# Mutations at the interface of a nanobody designed against ribosomal protein uL18

Target, large ribosomal subunit protein uL18: MKTSERQRLRERRKQRVKNHVQRNKEKLRLTVFKTAKHIYAQIINDLEGKTLVAESTLSPGFKQQLQNGGNVKAAQLVGHLLAEKAVQQGIKEVYYDRNGFVYTGRMKALADAVREKGIKF

Starting nanobody: EVQLVESGGGLVQPGRSLTLSCAASGFPVRFMNMGWYRQAPGKQRELVAAINIGGTTYADSVKGRFTISRDNAKNSIYLQMNSLRPEDTALYYCAIYAGGGVNIDNPSSADYWGQGTQVTVSS

Predicted structure:
Amino acid sequence: MKTSERQRLRERRKQRVKNHVQRNKEKLRLTVFKTAKHIYAQIINDLEGKTLVAESTLSPGFKQQLQNGGNVKAAQLVGHLLAEKAVQQGIKEVYYDRNGFVYTGRMKALADAVREKGIKF
Amino acid sequence: EVQLVESGGGLVQPGRSLTLSCAASGFPVRFMNMGWYRQAPGKQRELVAAINIGGTTYADSVKGRFTISRDNAKNSIYLQMNSLRPEDTALYYCAIYAGGGVNIDNPSSADYWGQGTQVTVSS
């Protein structure tokens, strides 16, 4: 991939994120951030500015099961725990806001875990 | 480990302003759903303001007077309280939601709390 193609792809991703947020304000948003040691996920109602479900490697429920928050196994658990509470609240669909992270590794593992519980995106 | 330390409370006259601070450690505030709550004597703890990645929410009783904000460099959130009234008198708490269902109108869903800072609005 040449340098100009990399620039074009980056601009396309940036524009897609902007358009996605504008068009999807009426939908629930699964937003995920990660650091080297932790992963944080929320389902947000952007119209009201309210978080409906939150899960992270800092939560007491996570810590009861795993100690290491920085790997794929931790991302899977965060995804499962988040989705369990989301299903209990009747959440069926979200859109995935990766916050610029690439859809691999922990980001993909969390997404797959959420889908396994029946949430579409 | 997760810690929240509130400061900035005090005794002020009606109509005056205060700024509350919540210094966080053990996590970056920019990624978390956090809020300010207050509890007056004999009353239940109630939402004042919440902040997440996507925006802010305010209780109706404080809209237009209070502003929640975040400073990622200081790893802190703030509550700017203007036009204070006697009914704002309460112990003010900072809280985070780290896991589970989040109902910001029901404080029992928050996972970690600070010790609180007292705000007293009296003539």
């Amino acid at each position: 991939m040449k340098t100009s193609e990399r620039q074009r792809l980056r601009e396309r991703r940036k524009q897609r994120v902007k358009n996605h947020v504008q068009r999807n304000k009426e939908k629930l948003r699964l937003t995920v951030f990660k650091t080297a040691k932790h992963i944080y996920a929320q389902i947000i109602n952007d119209l009201e500015g309210k978080t409906l479900v939150a899960e992270s490697t800092l939560s007491p429920g996570f810590k009861q099961q795993l100690q290491n928050g920085g790997n794929v196994k931790a991302a899977q658990l965060v995804g499962h725990l988040l989705a369990e509470k989301a299903v209990q609240q009747g959440i069926k669909e979200v859109y995935y806001d990766r916050n610029g992270f690439v859809y691999t590794g922990r980001m993909k593992a969390l997404a797959d875990a959420v889908r396994e519980k029946g949430i579409k995106f | 480990e997760v810690q929240l330390v509130e400061s900035g409370g005090g005794l002020v006259q009606p109509g005056r302003s205060l700024t509350l601070s919540c210094a966080a450690s053990g996590f970056p505030v920019r990624f978390m759903n956090m809020g300010w709550y207050r509890q007056a004597p004999g009353k239940q703890r109630e939402l004042v303001a919440a902040i997440n990645i996507g925006g802010t929410t305010y209780a109706d009783s404080v809209k237009g007077r209070f502003t929640i904000s975040r400073d990622n460099a200081k790893n802190s959130i703030y509550l700017q309280m203007n036009s204070l009234r006697p009914e704002d008198t309460a112990l003010y708490y900072c809280a985070i939601y780290a896991g589970g269902g989040v109902n910001i109108d029901n404080p029992s869903s928050a996972d970690y709390w600070g010790q609180g800072t007292q705000v007293t609005v009296s003539s």

The site centred on the target's β-strands. Nanobody CDR1 lay against target F33, Y40 and L58, CDR2 met target G49 and T51, and CDR3 formed backbone hydrogen bonds along the target strand from L52 to S56.

All structures and binding outcomes described here were computed, not measured. Numbering is sequential along each chain, not by an antibody scheme, and residues belong to the nanobody unless identified as the target's. Each step was made from and compared with the parent, the best design up to that point.

## Step 1: F31M, G100L and I104E

F31 rested against target F33 and Y40, the G100 backbone hydrogen-bonded to target A54 and E55, and I104 touched target K50. Predicted affinity fell sharply. M31 kept the old contacts, but L100 lost the bond to target E55 and E104 had no stable partner. Either loss may have contributed.

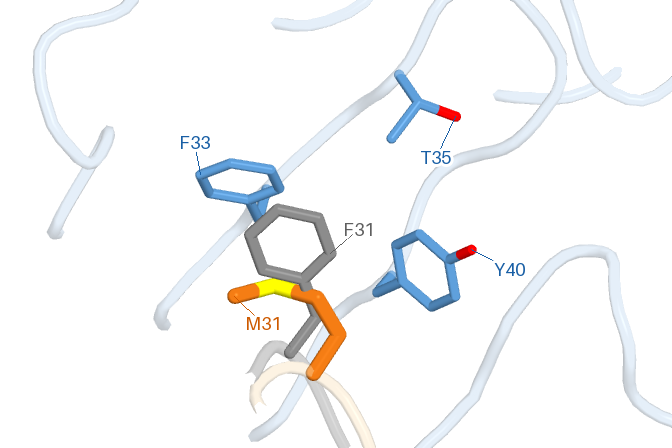
F31M near target F33, T35 and Y40, with the old side chain gray, the new one orange and target residues blue. Throughout, dashed lines are the polar contacts of just the one model drawn; the text follows the consensus of the predictions, so the two can differ.

## Step 2: G99S, G101M and Y112F

Both glycines only grazed the target, while Y112 hydrogen-bonded to the backbone of target L58. The calculation disfavored this set. M101 reached target Q89 and S99 added little, but F112, lacking a hydroxyl, lost the hydrogen bond, one plausible cause.

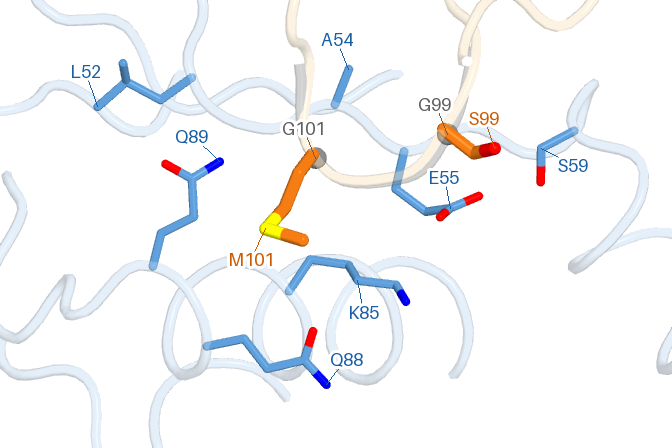
G101M and G99S beside target A54, E55, K85 and Q89.

## Step 3: F27R, D111T and Y112V

F27 and Y112 both engaged target L58, and D111 lay against target P60. The modelled interaction became much weaker. The nanobody could not be placed reliably, perhaps because neighboring supports had been removed together.

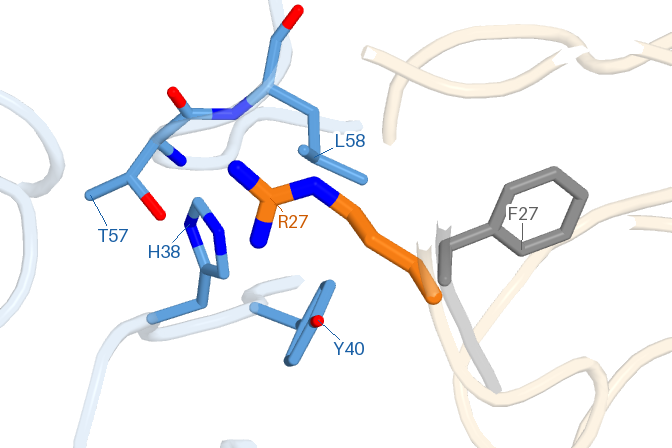
F27R, with the variant overlaid on the parent's pose, near target H38, Y40 and L58.

## Step 4: G99N

G99 brushed target A54, E55 and S59. Asparagine was predicted to destabilize the complex. It made only glancing contacts, while F31 lost target Y40 and V102 lost target T51, suggesting that the added side chain shifted the fit.

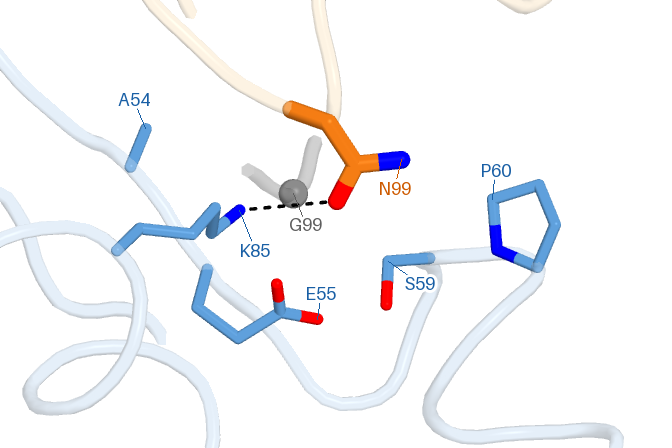
G99N among target A54, E55, S59, P60 and K85.

## Step 5: F27I, F31Y and Y97P

F27 touched target L58, F31 touched target F33 and Y40, and Y97 skimmed target A54. Predicted affinity fell. I27 kept its contact, Y31 lost target Y40, and A98 and G100 lost their backbone pairing with the target strand. Proline restricts backbone geometry and may have distorted CDR3, although it was not tested alone.

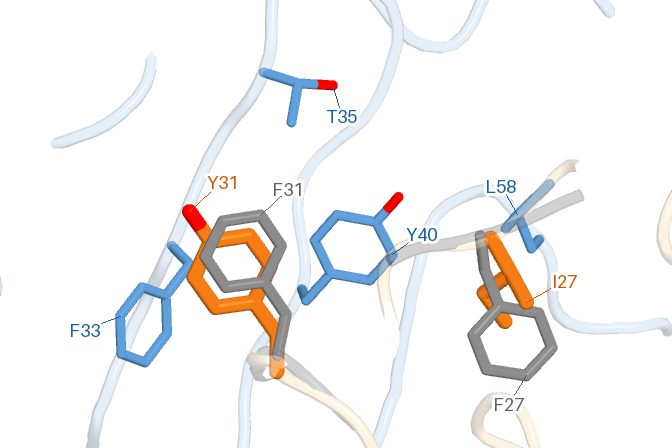
F31Y and F27I with target F33, Y40 and L58.

## Step 6: R30I, N52I and V102M

R30 scarcely reached target F33, N52 hydrogen-bonded to target G49 and T51, and V102 lay along target T51 to A54. The combination was strongly disfavored by the calculation. No reliable binding arrangement emerged, so contacts could not explain the result, though isoleucine cannot make asparagine's side-chain hydrogen bonds.

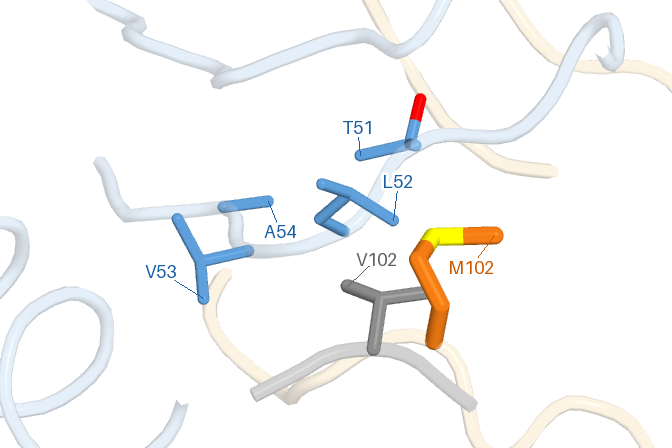
V102M beside target T51, L52, V53 and A54.

## Step 7: A98R

A98 paired its backbone with target S56 and nestled against target L58 and S59. With arginine, the modelled interaction was far weaker. R98 kept a hydrogen bond to target S56 but lost the backbone pairing and packing, and Y112 lost its bond to target L58. Bulk probably mattered, perhaps compounded by repulsion from nearby target K63.

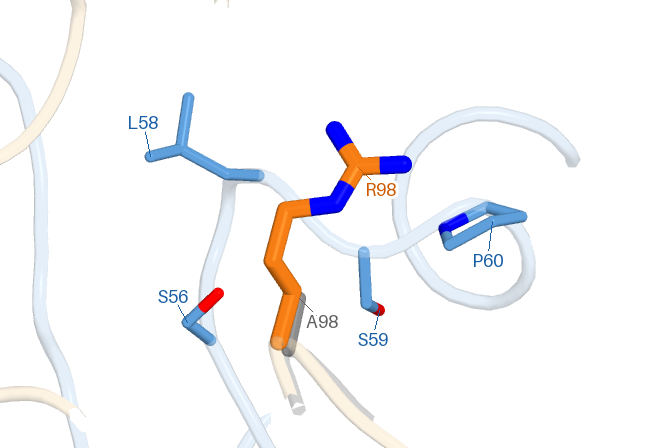
A98R near target S56, L58, S59 and P60.

## Step 8: Y112T

The parent's tyrosine hydrogen-bonded to the backbone of target L58. Threonine lowered predicted affinity. T112 made no lasting contact, and V102 lost its backbone bond to target L52. A hydroxyl on so short a side chain apparently could not span the gap.

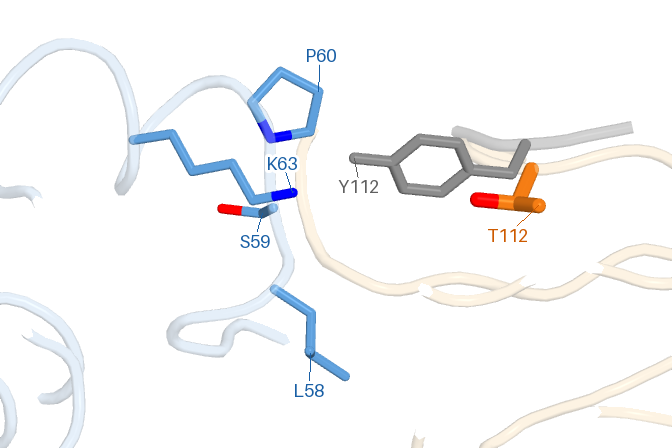
Y112T with target L58, S59, P60 and K63.

## Step 9: A98E

A98 sat closely against target S56, L58 and S59. Glutamate was predicted to destabilize the complex severely, leaving its geometry uncertain. Since both charges fared badly here, side-chain size was the likelier problem.

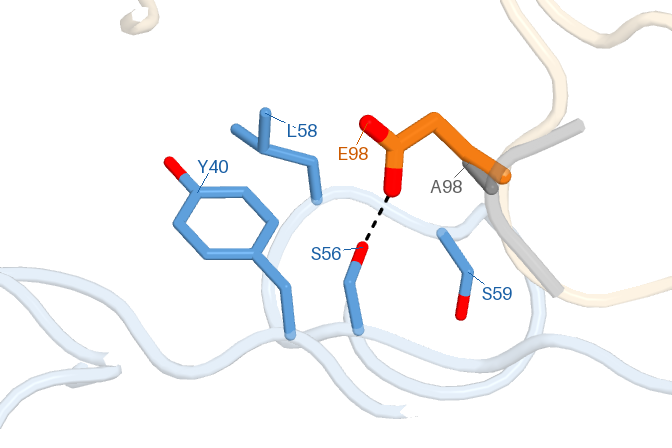
A98E near target Y40, S56, L58 and S59.

## Step 10: G54S, G101Y and Y112W

G54 lightly touched target R29, I44 and D46, G101 grazed target L52, V53, K85 and Q89, and Y112 bonded to target L58. The modelled interaction grew stronger, and this variant replaced the starting design as parent.

S54 hydrogen-bonded to target D46 and touched target G49. Y101 lay against target V53, K85 and Q89 and hydrogen-bonded to target Q88, bridging strand and helix. W112 lost the tyrosine's bond, so the gain probably came from filling space beside one or both glycines.

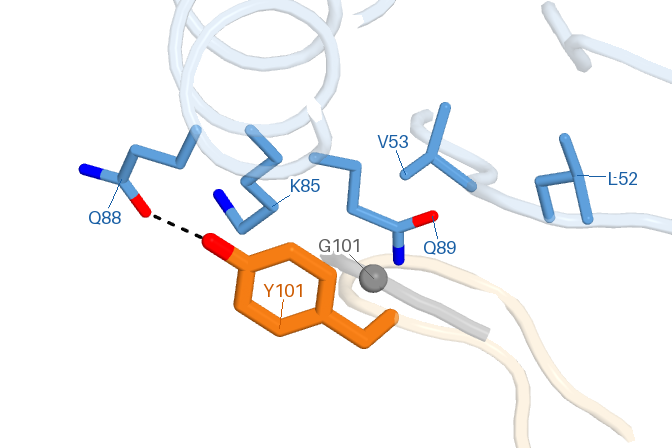
G101Y among target V53, K85, Q88 and Q89.

## Step 11: F31W

In the new parent, F31 touched target F33 and its backbone bonded to target Q42. Predicted affinity was essentially unchanged, and phenylalanine stayed. W31 kept both contacts and reached target N99, so a larger ring seemed to fit without helping.

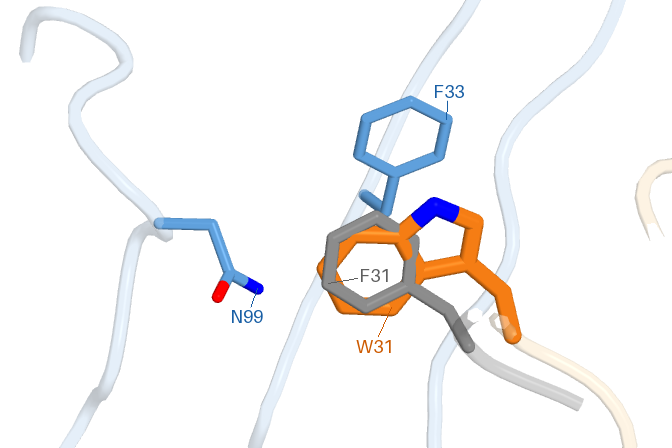
F31W beside target F33 and N99.

## Step 12: Y101V

Y101 contacted target V53, K85, Q88 and Q89. The calculation showed no clear preference, and the parent was retained. V101 held only target K85 and Q89, suggesting that the ring and its hydrogen bond were dispensable.

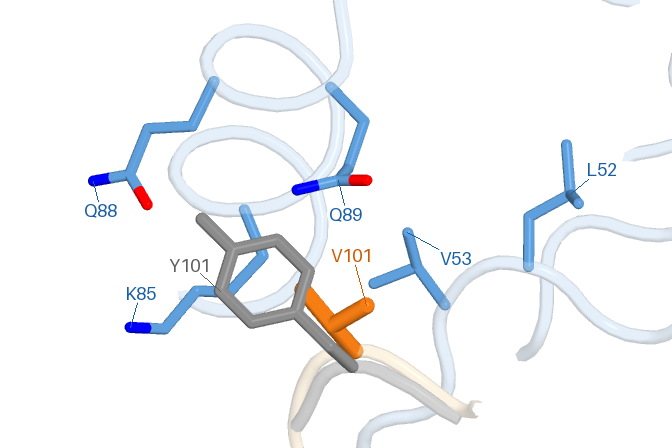
Y101V with target V53, K85, Q88 and Q89.

## Step 13: N52W

N52 hydrogen-bonded to target T51 and the backbone of target G49. Tryptophan weakened the modelled interaction. It leaned on target K50 and T51 without either bond, and S54 lost contact with target G49. Packing apparently could not replace the polar fit.

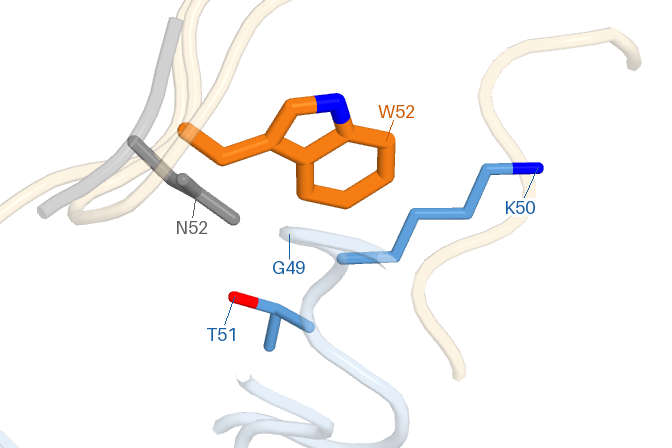
N52W beside target G49, K50 and T51.

## Step 14: Y101M

Y101 stretched from target V53 to the helix bearing target K85. Methionine left predicted affinity about level and was not carried forward. M101 touched target K85, Q88 and Q89. Tyrosine, valine and methionine all met target K85 and Q89, which may be the useful feature.

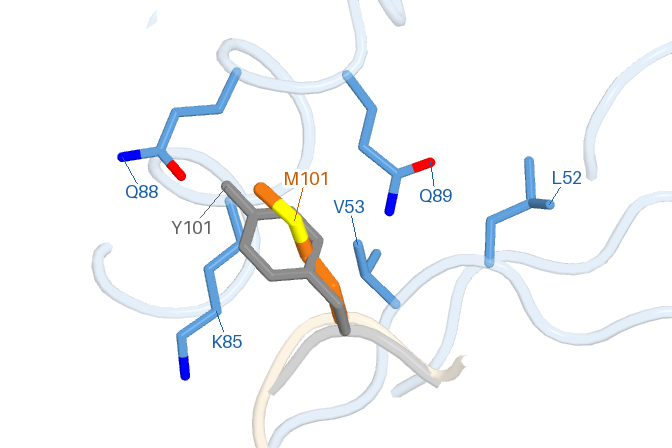
Y101M near target V53, K85, Q88 and Q89.

## Step 15: F27G, F31L and S54N

F27 rested on target L58, F31 on target F33, and S54 engaged target D46 and G49. These mutations were predicted to destabilize the complex. L31 still packed, and N54 hydrogen-bonded to target R29 and D46, but G27 hardly reached target L58 and A98 lost its bonds to target S56. Removing the F27 ring may have loosened CDR3, though its effect was not isolated.

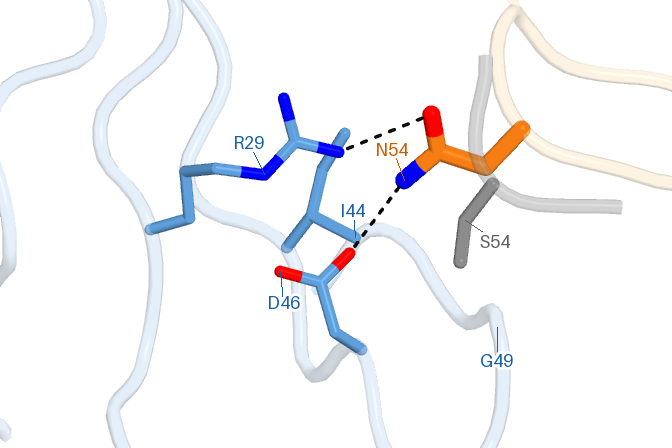
S54N among target R29, I44, D46 and G49.

## Step 16: W112Y

W112 made only marginal contact with target L58. Predicted affinity rose on the return to tyrosine, and the mutation was kept. Y112 regained the bond to the target L58 backbone and added one to target K63, consistent with this site suiting a hydroxyl at the tip of a ring.

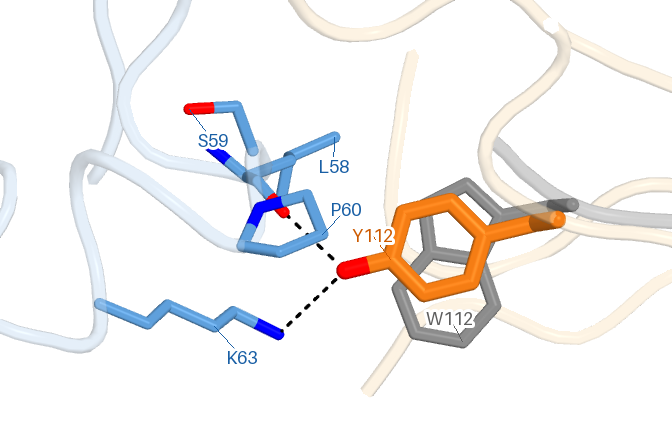
W112Y with target L58, S59, P60 and K63.

## The final design and what the predictions favor

The best design came from step 16: EVQLVESGGGLVQPGRSLTLSCAASGFPVRFMNMGWYRQAPGKQRELVAAINISGTTYADSVKGRFTISRDNAKNSIYLQMNSLRPEDTALYYCAIYAGGYVNIDNPSSADYWGQGTQVTVSS

It differed from the start only by G54S and G101Y, which were never tested apart. Its interface was modelled with confidence, and its predicted affinity exceeded that of the starting nanobody.

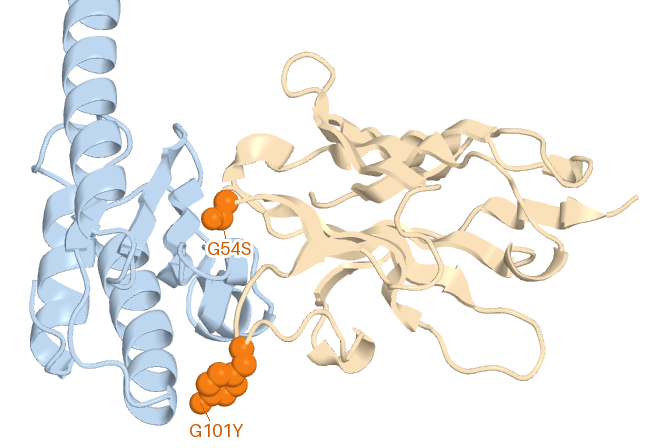
The final complex, with the target pale blue, the nanobody pale orange and the side chains from G54S and G101Y as orange spheres.

The predictions favor a CDR3 that pairs its backbone with the target strand from L52 to S56 through A98, G100 and V102, with small residues at 98 to 100. Around it, they favor tyrosine at 112 to reach target L58 and K63, and compact polar side chains at 52 and 54 for target G49, T51 and D46. At 101, tyrosine, valine and methionine serve about equally against the target helix. The favored designs keep aromatic rings at 27 and 31, facing target L58 and F33.

The calculation disfavors large charged residues at 98, asparagine at 99, tryptophan at 52, and threonine or tryptophan at 112. Proline at 97, leucine at 100 and loss of the ring at 27 also appear unfavorable, but that evidence comes only from combined mutations.